The binder covers a mostly helical surface of the alkyl hydroperoxide reductase AhpD from Desulfovibrionales, where nonpolar patches lie among polar and charged side chains.

Target sequence: MEPAEKATELFRQMNKNRRDVFKAYQSFTSSIKKGSSIEDKYQSLILIACSILSQCDMCISLHVQNAATHGATKDEIIDAGLLAVAMGGSPRMMYMRHIYEEVDKLFD

Starting nanobody: QLQLVESGGGLVQAGGSLRLSCTASGSVADSGWFRQGPGKEREFVAYILDDGSTLYYADSVKGRFTISRDNAKNTLYLQMNSLKSEDTAVYYCAAKRGYYGGPLVWGKGTRVTVSS

Predicted complex (target, then binder):
Amino acid sequence: MEPAEKATELFRQMNKNRRDVFKAYQSFTSSIKKGSSIEDKYQSLILIACSILSQCDMCISLHVQNAATHGATKDEIIDAGLLAVAMGGSPRMMYMRHIYEEVDKLFD
Amino acid sequence: QLQLVESGGGLVQAGGSLRLSCTASGSVADSGWFRQGPGKEREFVAYILDDGSTLYYADSVKGRFTISRDNAKNTLYLQMNSLKSEDTAVYYCAAKRGYYGGPLVWGKGTRVTVSS
């Protein structure tokens, strides 16, 4: 199962059996995004970097897809991940493989 | 399983217009269009979020293309005006199912050829 599919299945389970918690979390994150002075494309690129630093493969997949649908180019997506590598070093560089896998699906 | 079917592609002269449609087998959260020109990588064209009013366009199509959706028909549209030869591509519909997001589901594409 692909990382984004795993994330979607997790969200479905939470919405089914912990709906109030899940909806509160979505409302919280939506408020951050809607009130932001940072355009949606750049929010997505920042979240890619955060996902690499957090070593979260499901997060990486979702934020790469969001960046693409918000108009980010393949190169912008890769460079956002590399900024996280500059901060986190080799263990974060290993998670760049998830970025390359996702951009291949989106742009090839 | 969500399925997407594009239509409306064809041959059109430069300066002309064409309207693409994408019909989904069920409700989608957000949706949009990508395209792949001959010998090129697939690229983003336009996207519309689930609120129906948040729109994104590639710089190369801004002002010429308009994305819209009809939720009652589960149909996404791309109105393409002032077409150029560089718009020649296979146009793919892409959507996320349901409220949760998740992986993009892709249509099989519709070919647009812009002749000079």
């Amino acid at each position: 199962m692909e990382p984004a599919e795993k994330a979607t299945e997790l969200f479905r389970q939470m919405n089914k059996n912990r709906r109030d918690v899940f909806k509160a979390y979505q409302s919280f994150t939506s408020s951050i995004k809607k009130g932001s002075s940072i355009e949606d494309k750049y929010q997505s690129l920042i979240l890619i970097a955060c996902s690499i630093l957090s070593q979260c493969d499901m997060c990486i997949s979702l934020h790469v897809q969001n960046a693409a649908t918000h108009g980010a180019t393949k190169d912008e997506i890769i460079d956002a991940g590399l900024l996280a590598v500059a901060m986190g070093g080799s263990p974060r560089m290993m998670y760049m493989r998830h970025i390359y896998e996702e951009v291949d699906k989106l742009f090839d | 399983q969500l399925q997407l079917v594009e239509s409306g592609g064809g041959l059109v002269q430069a300066g002309g217009s064409l309207r693409l449609s994408c019909t989904a087998s069920g409700s989608v959260a957000d949706s949009g269009w990508f395209r792949q020109g001959p010998g090129k990588e697939r690229e983003f064209v336009a996207y519309i979020l689930d609120d129906g009013s948040t729109l994104y366009y590639a710089d190369s199509v801004k002002g010429r293309f308009t994305i819209s959706r009809d939720n009652a028909k589960n149909t996404l549209y791309l109105q393409m005006n002032s077409l150029k030869s560089e718009d020649t591509a296979v146009y793919y519909c892409a959507a996320k199912r349901g409220y949760y997001g998740g992986p993009l589901v892709w249509g099989k594409g519709t070919r647009v050829t812009v002749s000079s």

All structures and outcomes here come from computational prediction rather than measurement. Numbering is sequential along each chain, not by an antibody scheme.

Initially, the binder's long CDR3 loop lays Tyr100 against target Phe11, Arg12, Asn15 and Phe22. Binder Phe34, Phe44 and Tyr47 cover target Ala68, Thr69 and Gly71, while binder Glu41 and Arg42 reach target Lys74 and the C-terminal end, respectively. Each round modifies the parent, the best design so far.

Q: What does Y99D, in CDR3, do?

A: Computed binding goes down. Binder Tyr99 has no consistent target contact, and the aspartate variant cannot be placed reliably, so the contacts leave the loss unexplained.

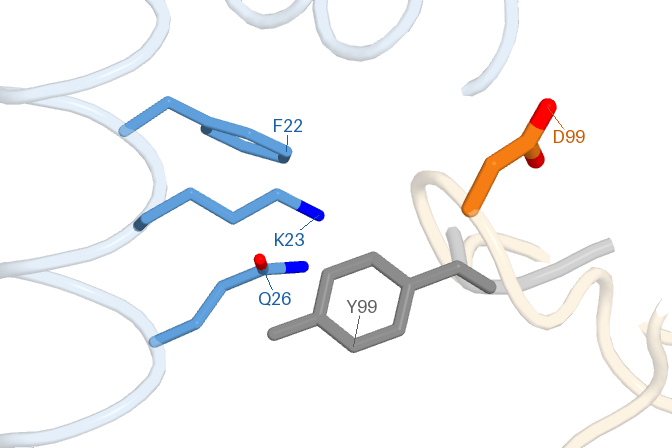
Y99D near target Phe22, Lys23 and Gln26, with the old side chain gray, the new one orange and target residues blue. Here and below, any dashes link polar atoms that lie close in one sampled model; a bond that most other predictions lack is treated as absent in the text.

Q: How does G102E, further along CDR3, fare?

A: It ranks worse. Binder Gly102 grazes target Ala4, Thr8, Leu62 and Gln65, and the variant has no dependable pose. There may be little room for a side chain here.

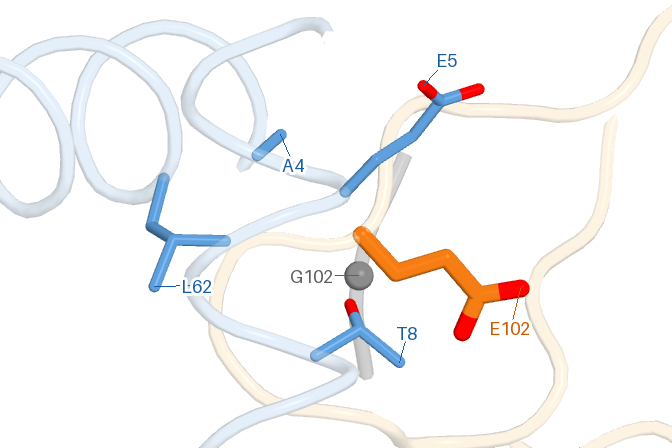
G102E overlaid on the parent's pose, with target Ala4, Glu5, Thr8 and Leu62.

Q: What about R97E and G102P together in CDR3?

A: The modelled interaction gets weaker. Glutamate would remove the like-charge pairing of binder Arg97 with target Arg12, while proline restricts a flexible backbone. The variant's placement is uncertain, and neither substitution can be blamed alone.

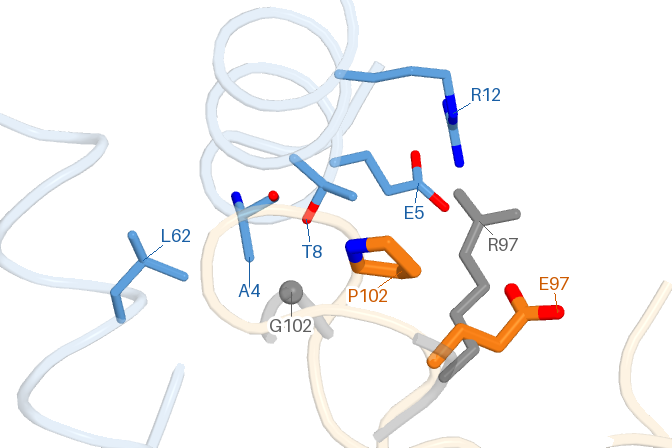
R97E and G102P overlaid on the parent's pose, with target Ala4, Glu5, Thr8, Arg12 and Leu62.

Q: What happens with G102W?

A: This is expected to hurt. Glycine's light contacts give way to an unsettled pose. All three replacements tried here occur in poorer designs, suggesting a need for glycine's smallness or backbone freedom.

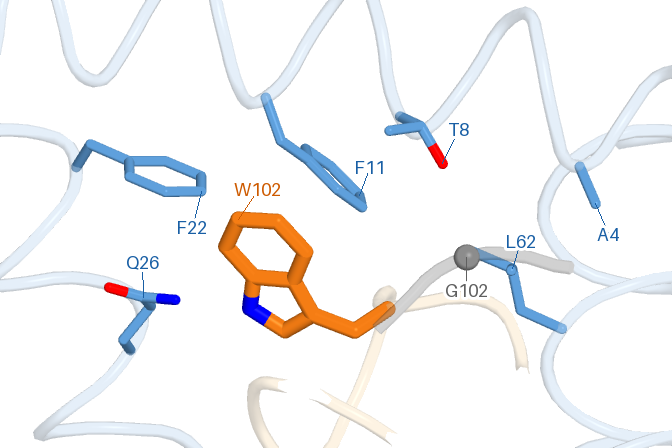
G102W with target Ala4, Thr8, Phe11, Phe22, Gln26 and Leu62.

Q: And P103Y, next door?

A: It is predicted to diminish binding. Binder Pro103 rests against target Ala4 and Glu5, whereas the tyrosine variant finds no reliable fit. Its ring may be too large to sit against this helix.

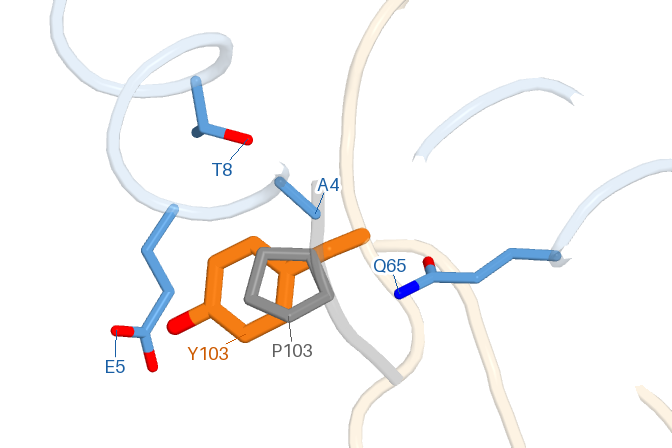
P103Y with target Ala4, Glu5, Thr8 and Gln65.

Q: What follows from Y47F, on the strand entering CDR2?

A: Computed binding goes up, and this becomes the parent. Both rings lie against target Thr69, so the contacts do not explain the gain. Tyrosine's hydroxyl makes no hydrogen bond to the target, and removing it may avoid burying an unpaired polar group.

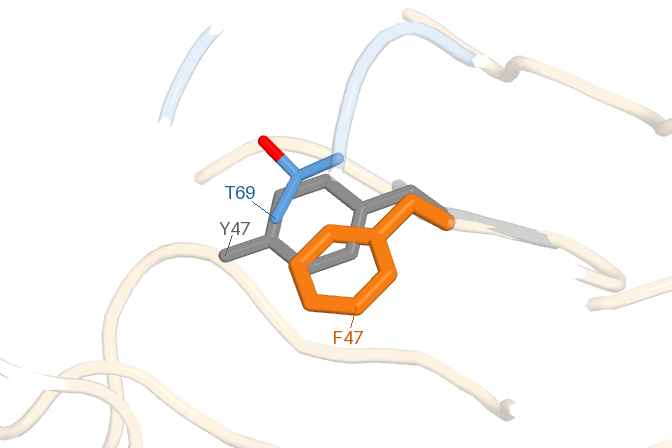
Y47F with target Thr69.

Q: How does G101L, in CDR3, compare with this parent?

A: It ranks worse. Binder Gly101 only brushes target Thr8, while leucine reaches target Phe11 and Leu62. However, binder Tyr100 loses target Phe22, and hydrogen bonds disappear between binder Arg42 and target Leu106 and between binder Gly102 and target Thr8. The new packing seems to displace existing contacts.

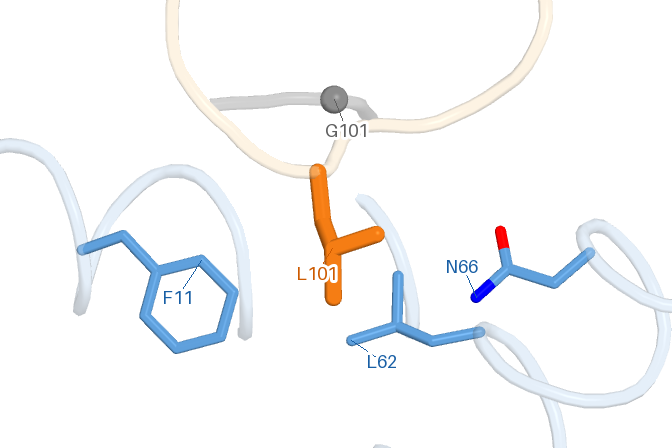
G101L with target Phe11, Leu62 and Asn66.

Q: What does Y56S, on the strand leaving CDR2, do?

A: Computed binding is about level, and the parent stays. Binder Tyr56 hydrogen-bonds to target Asp40 and leans on it and His70. Serine merely skims target Thr69 and His70, but binder Leu49 now meets that histidine, perhaps compensating.

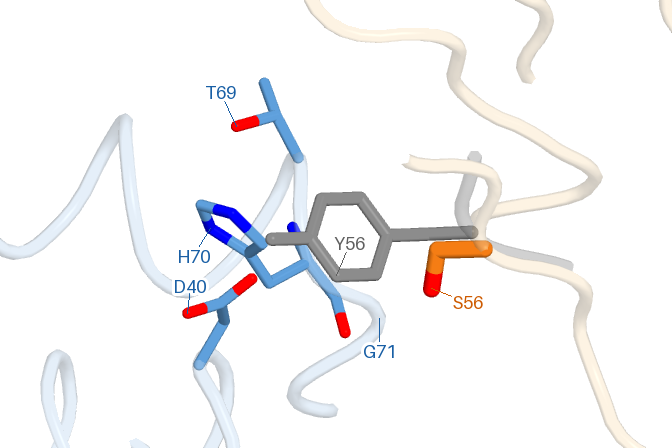
Y56S with target Asp40, Thr69, His70 and Gly71.

Q: What about K96Y, at the start of CDR3?

A: The modelled interaction gets much weaker. Binder Lys96 donates a hydrogen bond to target Asn66, and with tyrosine no trustworthy pose emerges. A rigid ring probably cannot stand in for the flexible, amine-tipped chain.

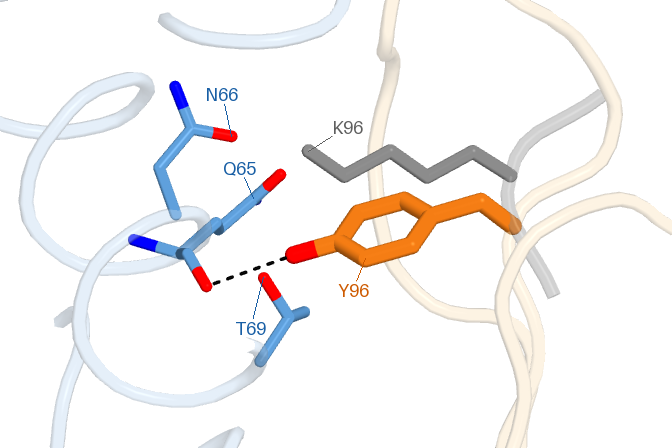
K96Y with target Gln65, Asn66 and Thr69.

Q: How does G101A fare?

A: It is expected to hurt. Alanine, like glycine, hardly reaches target Thr8, so contacts offer no explanation. With leucine also ranking worse, the loop may need a backbone shape that favors glycine.

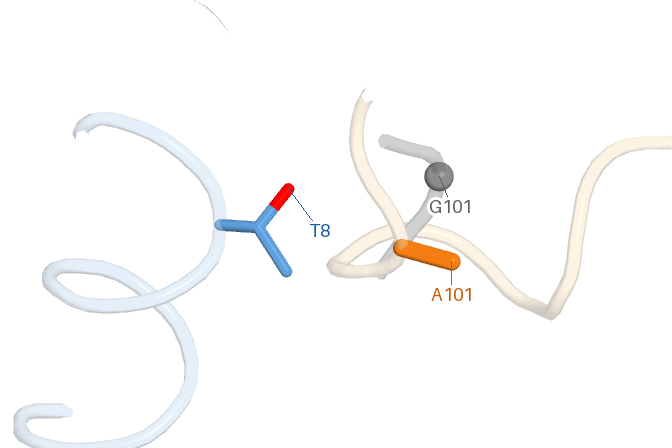
G101A with target Thr8.

Q: What is the effect of Y99H?

A: The ranking is essentially unchanged, so the parent is kept. In this parent, binder Tyr99 touches and hydrogen-bonds to target Gln26, while histidine holds no lasting contact. That interaction apparently contributes little.

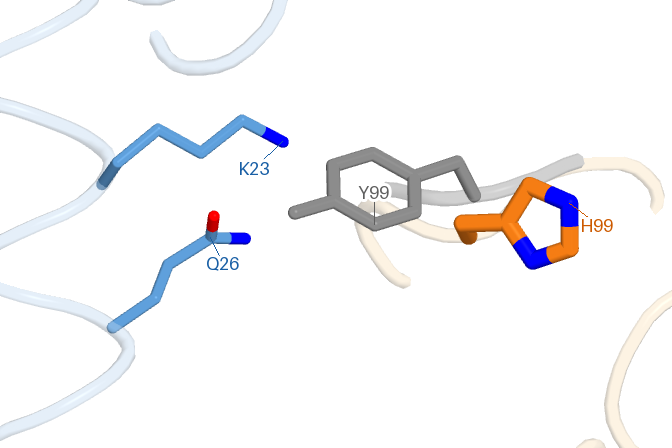
Y99H with target Lys23 and Gln26.

Q: What happens with L104I, late in CDR3?

A: Computed binding drops. Binder Leu104 sits against target Thr69, but isoleucine meets target Leu106 instead. Binder Lys96 gains a hydrogen bond to target Thr69, yet binder Arg42 loses its bonds to the backbone of target Lys105 and Leu106, and binder Pro103 leaves target Ala4. Branching nearer the backbone may shift the fit.

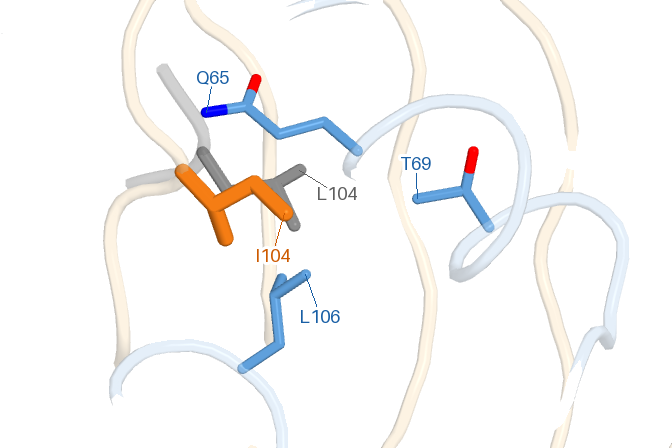
L104I with target Gln65, Thr69 and Leu106.

Q: How do L49N in CDR2 and Y100I in CDR3 do together?

A: They rank far worse, and the complex cannot be modelled with confidence. Binder Leu49 only grazes target His70, whereas binder Tyr100 covers target Phe11, Arg12, Asn15 and Phe22 and hydrogen-bonds to that asparagine. Losing the ring is a plausible cause, but this round cannot separate the two.

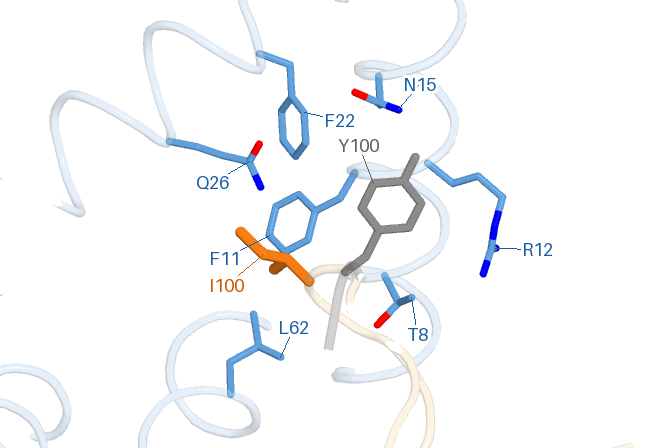
Y100I overlaid on the parent's pose, with target Thr8, Phe11, Arg12, Asn15, Phe22, Gln26 and Leu62.

Q: What does F47V do?

A: It is predicted to diminish binding sharply. Binder Phe47 covers target Thr69, and the valine variant has no settled position. Since tyrosine and phenylalanine both do better, an aromatic ring's reach and flat face probably matter beyond being nonpolar.

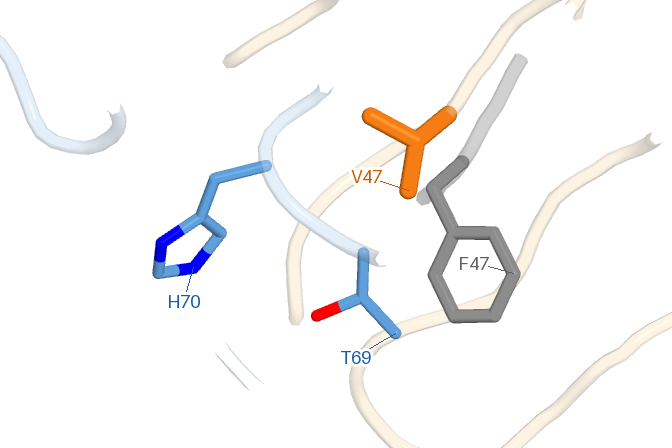
F47V with target Thr69 and His70.

Q: What about K96A combined with Y100G?

A: Computed binding falls steeply, leaving no credible pose. The substitutions strip away the amine that bonds to target Asn66 and the ring beside target Phe11 and Phe22. Their separate shares of the loss are unknown.

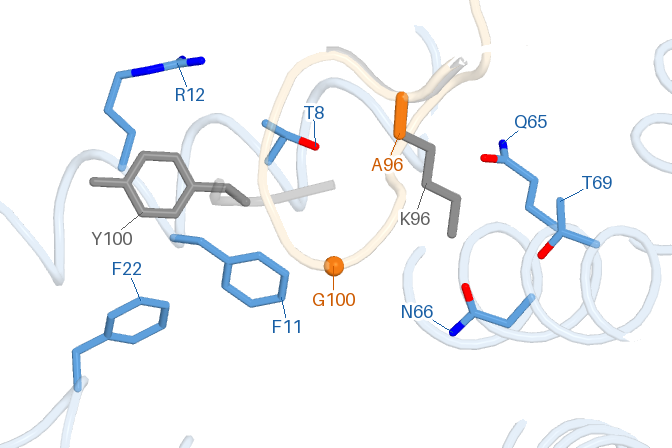
K96A and Y100G overlaid on the parent's pose, with target Thr8, Phe11, Arg12, Phe22, Gln65, Asn66 and Thr69.

Q: What follows from Y56T together with Y99D?

A: The modelled interaction gets stronger, and both are carried forward. Binder Thr56 gives up target Asp40 and only brushes His70, against which binder Phe44 and Leu49 now pack. Binder Asp99 trades target Gln26 for a faint contact with Lys23, where opposite charges may attract. Meanwhile, binder Tyr100 and Gly102 lose their hydrogen bonds to target Asn15 and Thr8, and binder Pro103 leaves target Glu5. Y99D alone ranked worse in the starting design and Y56T is untested alone, so the gain belongs to the pair in this context.

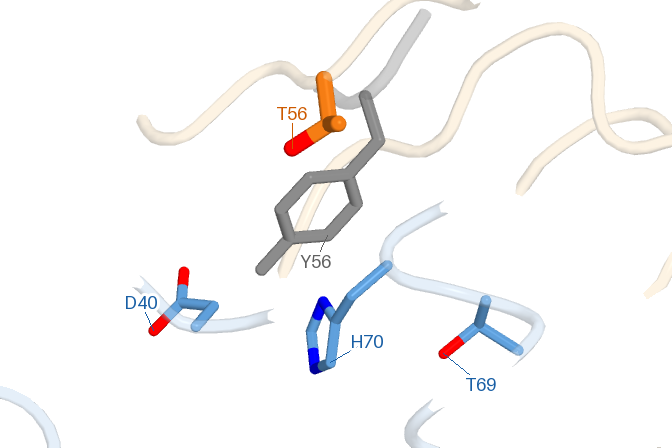
Y56T with target Asp40, Thr69 and His70.

Q: How does P103A fare?

A: It is predicted to boost binding greatly, and is kept. The parent's Pro103 lies against target Ala4 and Thr8. Alanine retains the first contact and forms a backbone hydrogen bond to target Thr8, while binder Leu104 adds packing against target Gln65. Unlike proline, alanine has a backbone NH to donate, and unlike tyrosine it is small, which may let the loop settle against the helix.

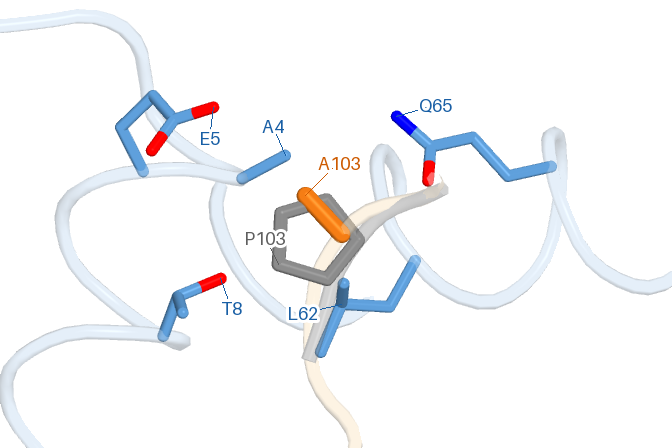
P103A with target Ala4, Glu5, Thr8, Leu62 and Gln65.

The best design overall carries Y47F, Y56T, Y99D and P103A. It ranks far better than the start, and its interface is predicted with confidence.

Final sequence: QLQLVESGGGLVQAGGSLRLSCTASGSVADSGWFRQGPGKEREFVAFILDDGSTLTYADSVKGRFTISRDNAKNTLYLQMNSLKSEDTAVYYCAAKRGDYGGALVWGKGTRVTVSS

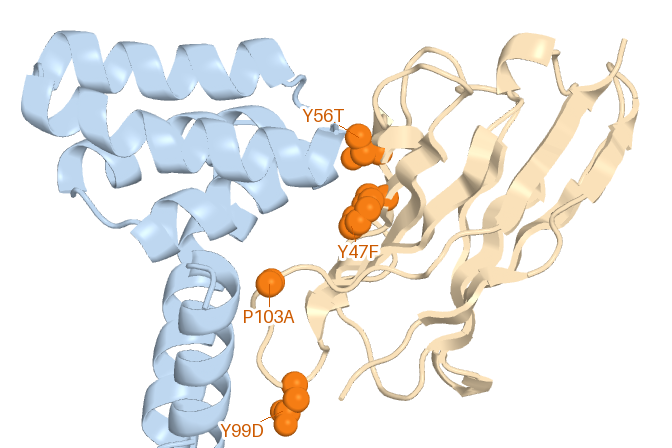
The final complex, with the target pale blue, the binder pale orange and side chains that differ from the start as orange spheres.

For this target, the predictions favor aromatic rings on two patches. Binder Tyr100 spans target Thr8, Phe11, Arg12, Asn15 and Phe22, though it was only replaced alongside other substitutions. Binder Phe47 covers target Thr69, where phenylalanine outranks tyrosine and far outranks valine. Nearby, they favor binder Lys96 for its hydrogen bond to target Asn66, and leucine over isoleucine at binder position 104. Binder Phe34, Phe44 and Trp106 add packing, Glu41 a salt bridge to target Lys74, and Arg42 a backbone pairing with target Phe107, although none of these was varied.

Against the target's first helix, the predictions favor small residues: glycine at binder positions 101 and 102, and alanine at 103. Binder positions 56 and 99 are more tolerant, with threonine and aspartate favored as a pair. The changes to avoid are added bulk at 101 to 103, a ring at 96, loss of the ring at 47 and probably at 100, and new packing that comes at the expense of existing contacts.